# Nanobody replacements against beta-microseminoprotein

Target, beta-microseminoprotein from Archosauria: MKTFLACLLVLSVSVTASNASCYVLPLNPVKRGDEIIGSYDMKGEPHEFNSQWKTEDCLECSCSKFGISCCTTYARPVNFDEEKCVSIFNNTACAYEVVEKADHSKTCEVHEWVG

Starting nanobody, numbered sequentially along its chain: EVQLVESGGGLVQPGGSLRLSCAASGRISSVLPEAWYRQAPGKGRELVAGISGDGSTYYADSVKGRFTISRDNAKNTLYLQMNSLRPEDTAVYYCAAVVREDTQDPNPPGHPGLYWGQGTLVTVSS

Modelled complex:
Amino acid sequence: MKTFLACLLVLSVSVTASNASCYVLPLNPVKRGDEIIGSYDMKGEPHEFNSQWKTEDCLECSCSKFGISCCTTYARPVNFDEEKCVSIFNNTACAYEVVEKADHSKTCEVHEWVG
Amino acid sequence: EVQLVESGGGLVQPGGSLRLSCAASGRISSVLPEAWYRQAPGKGRELVAGISGDGSTYYADSVKGRFTISRDNAKNTLYLQMNSLRPEDTAVYYCAAVVREDTQDPNPPGHPGLYWGQGTLVTVSS
Repeated sequence: MKTFLACLLVLSVSVTASNASCYVLPLNPVKRGDEIIGSYDMKGEPHEFNSQWKTEDCLECSCSKFGISCCTTYARPVNFDEEKCVSIFNNTACAYEVVEKADHSKTCEVHEWVG
Repeated sequence: EVQLVESGGGLVQPGGSLRLSCAASGRISSVLPEAWYRQAPGKGRELVAGISGDGSTYYADSVKGRFTISRDNAKNTLYLQMNSLRPEDTAVYYCAAVVREDTQDPNPPGHPGLYWGQGTLVTVSS
């Protein structure tokens, strides 16, 4: 009884943590002859199995037999002085920066990141 | 929040036509629906058509020449014109959008990632 309940709690935590970051595009087969070698993405670009790439949306994607898995690789800041500071997403760096509201060239301390 | 709502599905005879719509709502000014997928009973979800930010289009081989994807950026609405429908086109049709992080708005429209609509059923049968 107690051992079974402990297993259920571990499974619940794992599932909750894994659902925040990734999506899977269904497999759209790229063929070479009769062999499926990869998947087309949503824009129709082909990607071979086991390839990895970064999207313009700052996602890291990979192609497998299950389709195209895309995940965020950046973290979000959650513990900083929100009265003096603001979080801003830098699309070129694909990362959040926490800066002073009065002067975005000055960084702020962040005590916790989640991702 | 971002919500995608498909409409326009229904029952149609083989050879008929339907026009699907997908409207983005909520804080939608930076969200553009990009693709149509479909899922037939007992099968996986498959890409039907896509349209990129520059207007380039993609079609699955099974629908080329019969389906046309288009987008009205002013209305944040994606369309799929389906002509010459066949029984094998029977499926629930879903639209999809990628929400991006916003570099200029401290209150972005939603959590970034891939969003799906709830689907609209298309049945092609006599």

The structures and binding effects described here, however plausible, are computed predictions rather than measurements.

## 1. E34M+Y58M+H111Q

Is the E34M+Y58M+H111Q mutant of the starting binder worth pursuing for binding?

Prediction: Not for binding, which is expected to be about unchanged. In CDR1, M34 only grazes target M42, against which E34 rests. In CDR2, M58 keeps the tyrosine's contacts with target K43 and G44. In CDR3, Q111 still touches target R76, adds target S21, and trades a hydrogen bond to R76 for one to the target's G115 backbone. Gains and losses may cancel. The starting design remains the baseline.

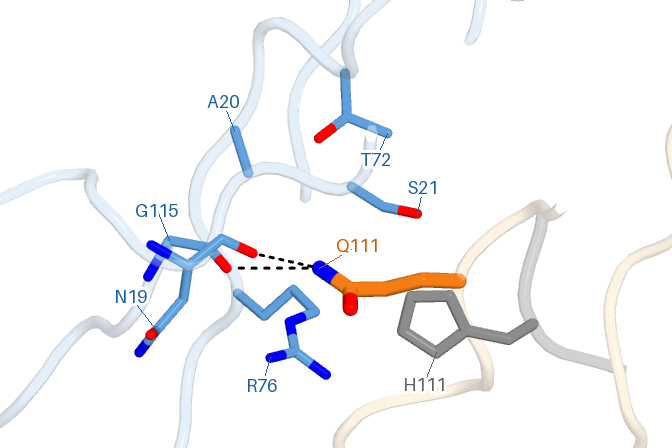
Binder H111Q, with the old side chain gray, the new one orange, and target residues including S21, R76 and G115 blue. The close-ups each come from a single predicted structure, whose polar contacts are dashed; the text counts only contacts that most of the models share.

## 2. E34D+E101N

True or false: relative to the baseline, E34D+E101N would favor binding.

Prediction: False; it would strongly disfavor modelled binding. In the baseline, binder E34 touches target M42, while E101 in CDR3 lies against target Y74, F89 and Y96 and hydrogen-bonds to the tyrosines. Shorter side chains may not reach these partners, but the mutant cannot be placed reliably, and neither replacement can be blamed alone. Neither is kept.

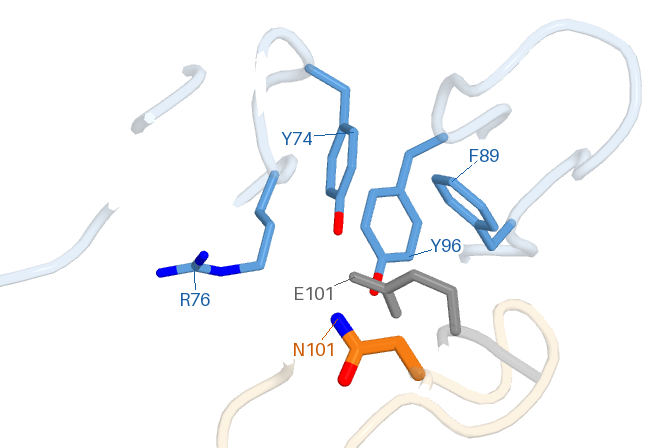
Binder E101N, overlaid on the baseline pose near target Y74, F89 and Y96.

## 3. L114V

I'm planning to introduce L114V. What happens to binding?

Prediction: Computed binding decreases sharply. The binder's L114, in CDR3, nestles against target Y23 and L25, whereas the valine mutant has no dependable bound arrangement. Valine is also hydrophobic, but it is shorter and branches nearer the backbone, so this patch probably depends on shape as well as greasiness. Leucine stays.

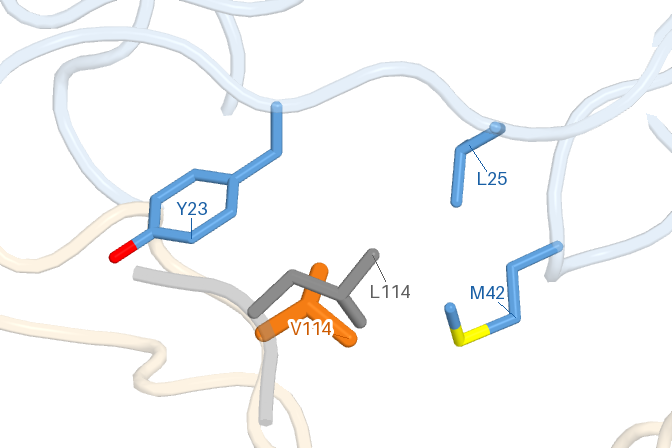
Binder L114V, overlaid on the baseline pose near target Y23, L25 and M42.

## 4. P108Y

Does P108Y improve, impair or maintain binding?

Prediction: It likely improves binding. The CDR3 proline has no lasting contact with the target, but tyrosine lies against target R76. An aromatic ring suits arginine's flat, positively charged group, which may explain the gain. Binder H111 also picks up contacts with target T72 and Y74. This mutant becomes the baseline.

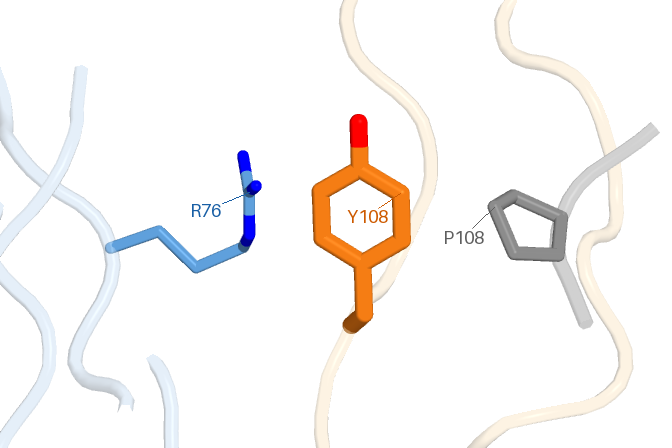
Binder P108Y beside target R76, with the earlier binder overlaid on the new pose.

## 5. Y108V+P112E

Is binding to the target enhanced by Y108V+P112E?

Prediction: No, predicted binding is greatly diminished. In the baseline's CDR3, Y108 meets target R76 and P112 meets target L59; the mutant's placement is too uncertain to assign contacts. Losing the aromatic ring, bringing a charge near a hydrophobic leucine, or both could be responsible. The baseline stands.

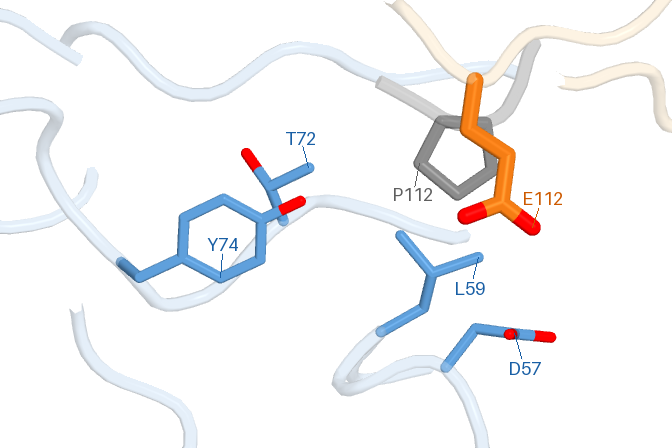
Binder P112E, overlaid on the baseline pose near target D57, L59, T72 and Y74.

## 6. R100Y+N107S+P109I

Is R100Y+N107S+P109I worth pursuing for binding?

Prediction: No, it is expected to bind far worse. Within CDR3, Y100 touches and hydrogen-bonds to target D57 but cannot keep arginine's salt bridge. S107 loses asparagine's hydrogen bonds with target S87, and I109 only brushes target Y96, where proline sits snugly. Binder H111 also leaves target T72. The lost polar links may matter, though the effects cannot be separated. The baseline is unchanged.

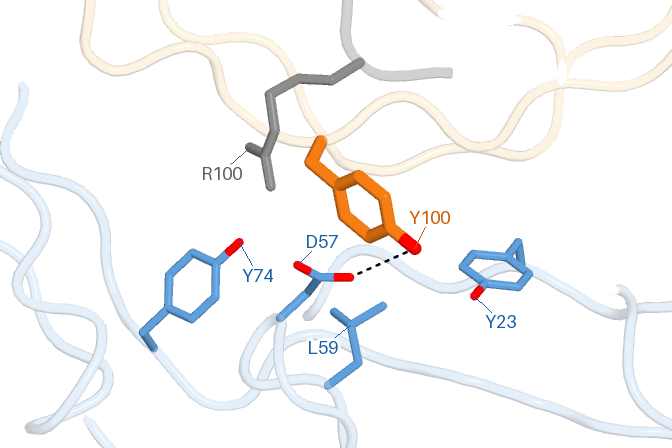
Binder R100Y among target Y23, D57, L59 and Y74.

## 7. L32I+L114V

True or false: relative to the baseline, L32I+L114V would favor binding.

Prediction: False; modelled binding is much poorer. The baseline sets L32, in CDR1, against target D57, and L114 against target Y23 and L25. No trustworthy complex emerges for the mutant. Because L114V is damaging alone in mutant 3, it could account for this result, leaving the effect of L32I unknown. Both leucines stay.

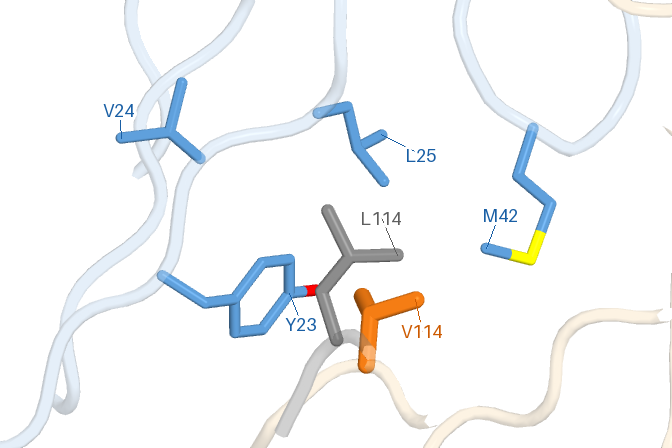
Binder L114V near target Y23, V24, L25 and M42.

## 8. A96V+A97L+L114F

I'm planning to introduce A96V+A97L+L114F. What happens to binding?

Prediction: Computed binding drops steeply. Binder A96 and A97, at the base of CDR3, only skim target M42, while binder L114 covers target Y23 and L25. Every replacement adds bulk, which might crowd the interface or distort the loop, but there is no reliable mutant pose to confirm this. None is carried forward.

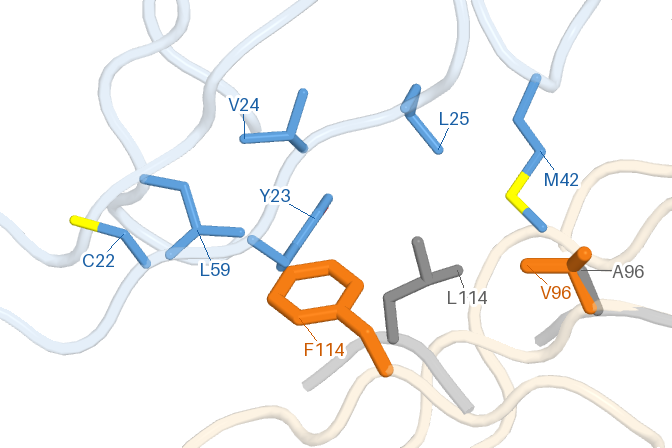
Binder L114F and A96V, overlaid on the baseline pose near target Y23, L25 and M42.

## 9. P33A+P112Q

Would you estimate that P33A+P112Q improves, impairs or maintains binding?

Prediction: It likely improves binding. In CDR1, A33 keeps proline's contact with target M42 but not K43. In CDR3, Q112 exchanges target L59 for contact with T72 and a hydrogen bond to Y74.

The binder also shifts. Its R100 trades the salt bridge with target D57 for a hydrogen bond to that residue's backbone and reaches target F89. Binder P109 leaves target Y96, and binder D54 approaches the like-charged target E56. Removing prolines may let the loops resettle, but neither replacement earns the credit alone. Both enter the baseline.

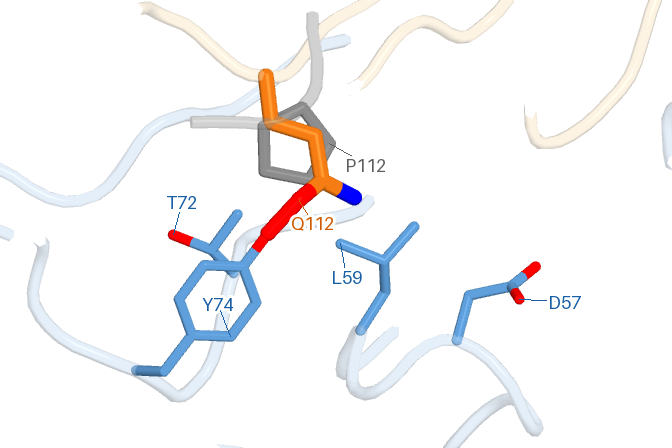
Binder P112Q near target L59, T72 and Y74, with the earlier binder overlaid on the new pose.

## 10. P106D

Is binding to the target enhanced by P106D?

Prediction: No, predicted binding is diminished. In CDR3, P106 rests on target E82 and shares a backbone hydrogen bond with target N79. Aspartate loses that bond and hardly reaches E82, perhaps through charge repulsion or a looser loop. Hydrogen bonds from binder G110 to target R76 and from binder Q112 to target Y74 also disappear. Mutant 9 remains the baseline.

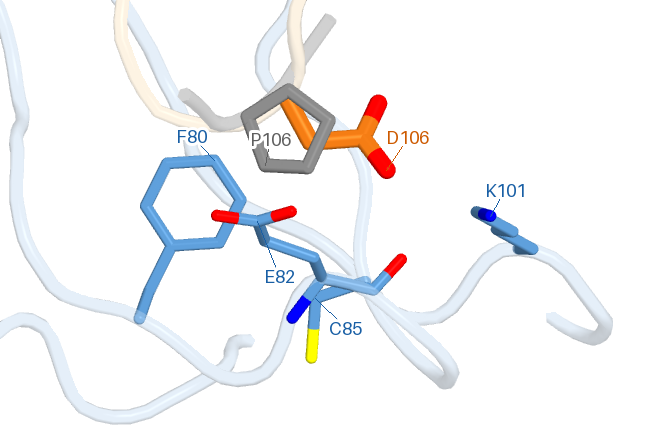
Binder P106D near target F80 and E82, with the earlier binder overlaid on the new pose.

## 11. P106D+P109I+Q112P

Is P106D+P109I+Q112P worth pursuing for binding?

Prediction: Yes, it is expected to bind better. The pose shifts, and D106 lightly touches target S87 instead of N79 and E82. I109 swaps proline's contacts with target V78 and V114 for packing against target F89 and a hydrogen bond from its backbone to target Y96. The restored P112 gives up glutamine's bond to target Y74 and sits against target L59 and T72.

Binder N107 regains its hydrogen bonds with target S87, and binder D54 moves away from target E56. Since P106D hurts alone and P109I appears in an unfavorable mutant, the benefit probably depends on how this combination arranges CDR3. This is the new baseline.

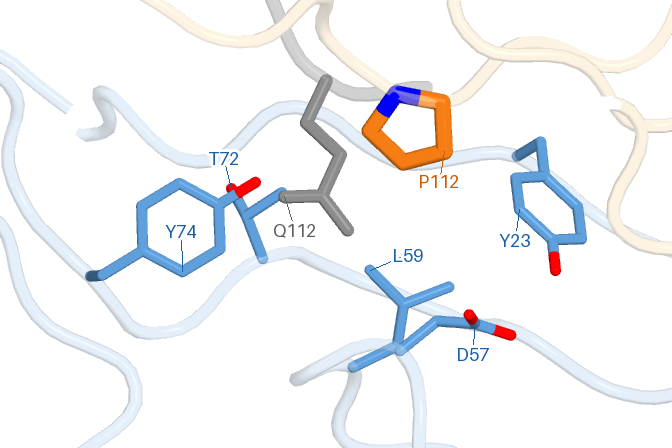
Binder Q112P among target residues including L59, T72 and Y74.

## 12. A35L

True or false: relative to the baseline, A35L would favor binding.

Prediction: False; it would heavily disfavor modelled binding. The small CDR1 alanine fits against target M42, while leucine makes only glancing contact with target L25 and M42. The binder moves, and its N107 loses the hydrogen bonds with target S87. There seems to be too little room for leucine, so alanine stays.

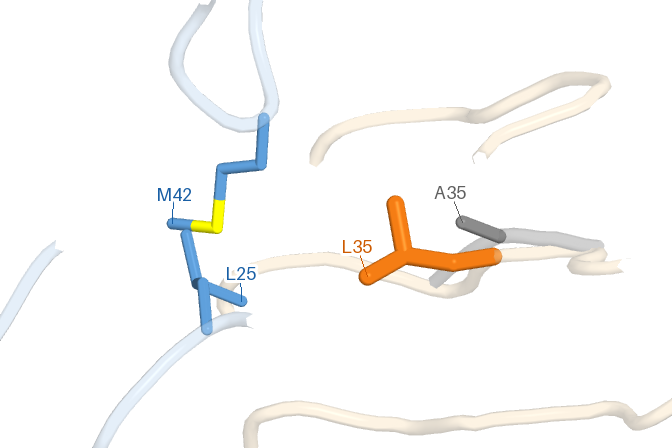
Binder A35L near target L25 and M42, with the earlier binder overlaid on the new pose.

## 13. G50W+S52W+Y108I

I'm planning to introduce G50W+S52W+Y108I. What happens to binding?

Prediction: Computed binding decreases greatly. In CDR2, W50 presses on target L25 and M42, where glycine scarcely reaches M42, and W52 adds target M42 to serine's contact with K43. I108 merely grazes target Y96, losing tyrosine's packing against target R76, P77 and Y96 and its hydrogen bond to the P77 backbone.

Binder A35 also loses target M42, and binder N107 loosens its hold on target S87. The added bulk may displace useful contacts, and the missing tyrosine may contribute too. The baseline stands.

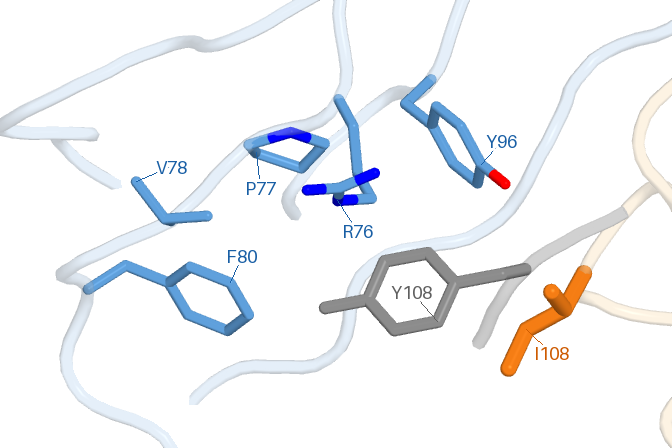
Binder Y108I near target R76, P77 and Y96.

## 14. R100H+N107S+H111L

Does R100H+N107S+H111L improve, impair or maintain binding?

Prediction: It likely impairs binding severely. In CDR3, H100 lacks arginine's hydrogen bonds to target Y74 and the D57 backbone, and only skims Y74. S107 brushes target S87 and Y96, without asparagine's packing against target F80 and S87 or its bonds to S87. L111 keeps histidine's contact with target S21 and adds R76. The missing hydrogen bonds are a plausible cause. None of these replacements is kept.

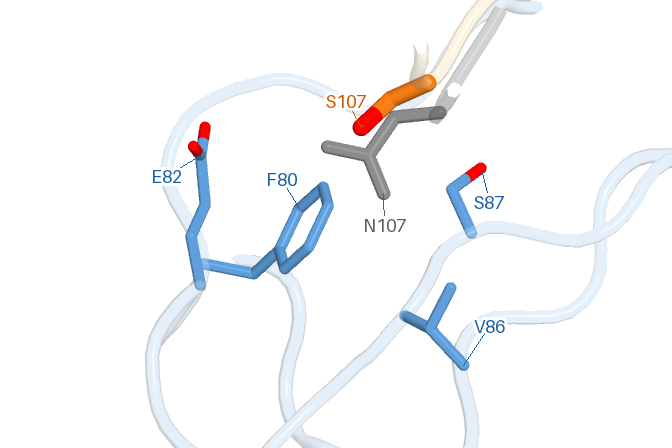
Binder N107S near target F80, E82, V86 and S87.

## 15. R100W+N107L

Is binding to the target enhanced by R100W+N107L?

Prediction: No, predicted binding is much diminished. Binder W100 lies against target D57 and Y74, and binder L107 against target F80 and E82, but the hydrogen bonds made by arginine and asparagine are gone. Hydrophobic contact appears a poor substitute at one or both of these CDR3 positions. The baseline is retained.

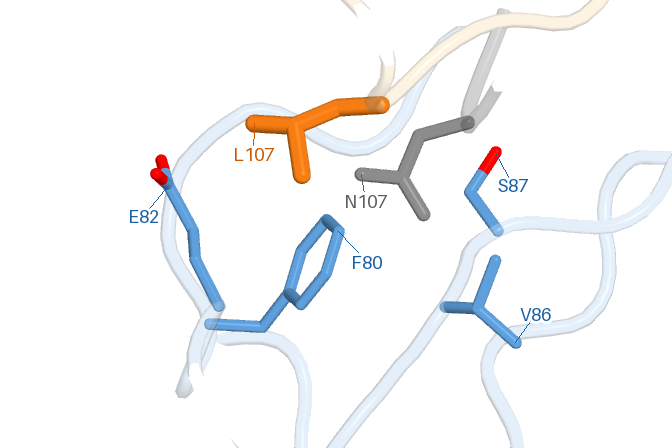
Binder N107L near target F80, E82, V86 and S87.

## What this target wants from a binder

The best design overall is mutant 11, which differs from the start by P33A+P106D+P108Y+P109I and is predicted to bind far better.

Its sequence: EVQLVESGGGLVQPGGSLRLSCAASGRISSVLAEAWYRQAPGKGRELVAGISGDGSTYYADSVKGRFTISRDNAKNTLYLQMNSLRPEDTAVYYCAAVVREDTQDDNYIGHPGLYWGQGTLVTVSS

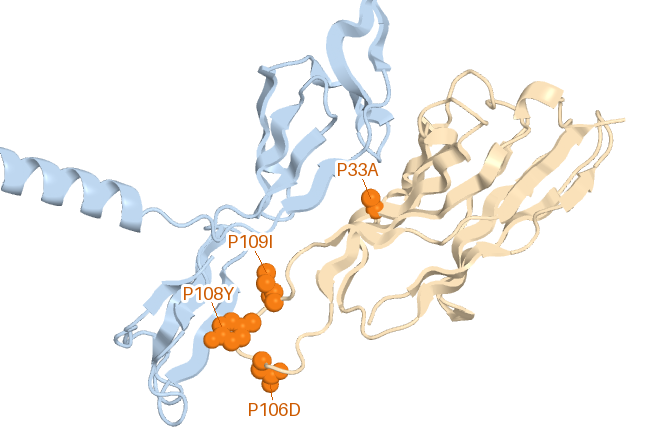
The final complex, with the target pale blue, the binder pale orange and side chains that differ from the start as orange spheres.

The predictions favor a CDR3 that combines close packing with hydrogen bonds. Tyrosine at binder position 108, against target R76, P77 and Y96, is the one gain shown by a lone replacement. Leucine at binder 114 suits target Y23 and L25. Binder R100 bonds to target D57 and Y74, and binder N107 to target S87; both look worth keeping, although they are only replaced alongside other residues. Binder I109 against target F89 and binder P112 against target L59 and T72 are favored as a set with binder D106.

Around target M42, the predictions favor small binder side chains, most clearly alanine at 35. Framework residues Y37 and W116 add aromatic contact with target P26.

The predictions disfavor valine at binder 114, leucine at 35, and P106D by itself. They also disfavor combinations that add bulk near target M42, shorten binder E34 and E101, or strip the polar contacts from binder 100 and 107.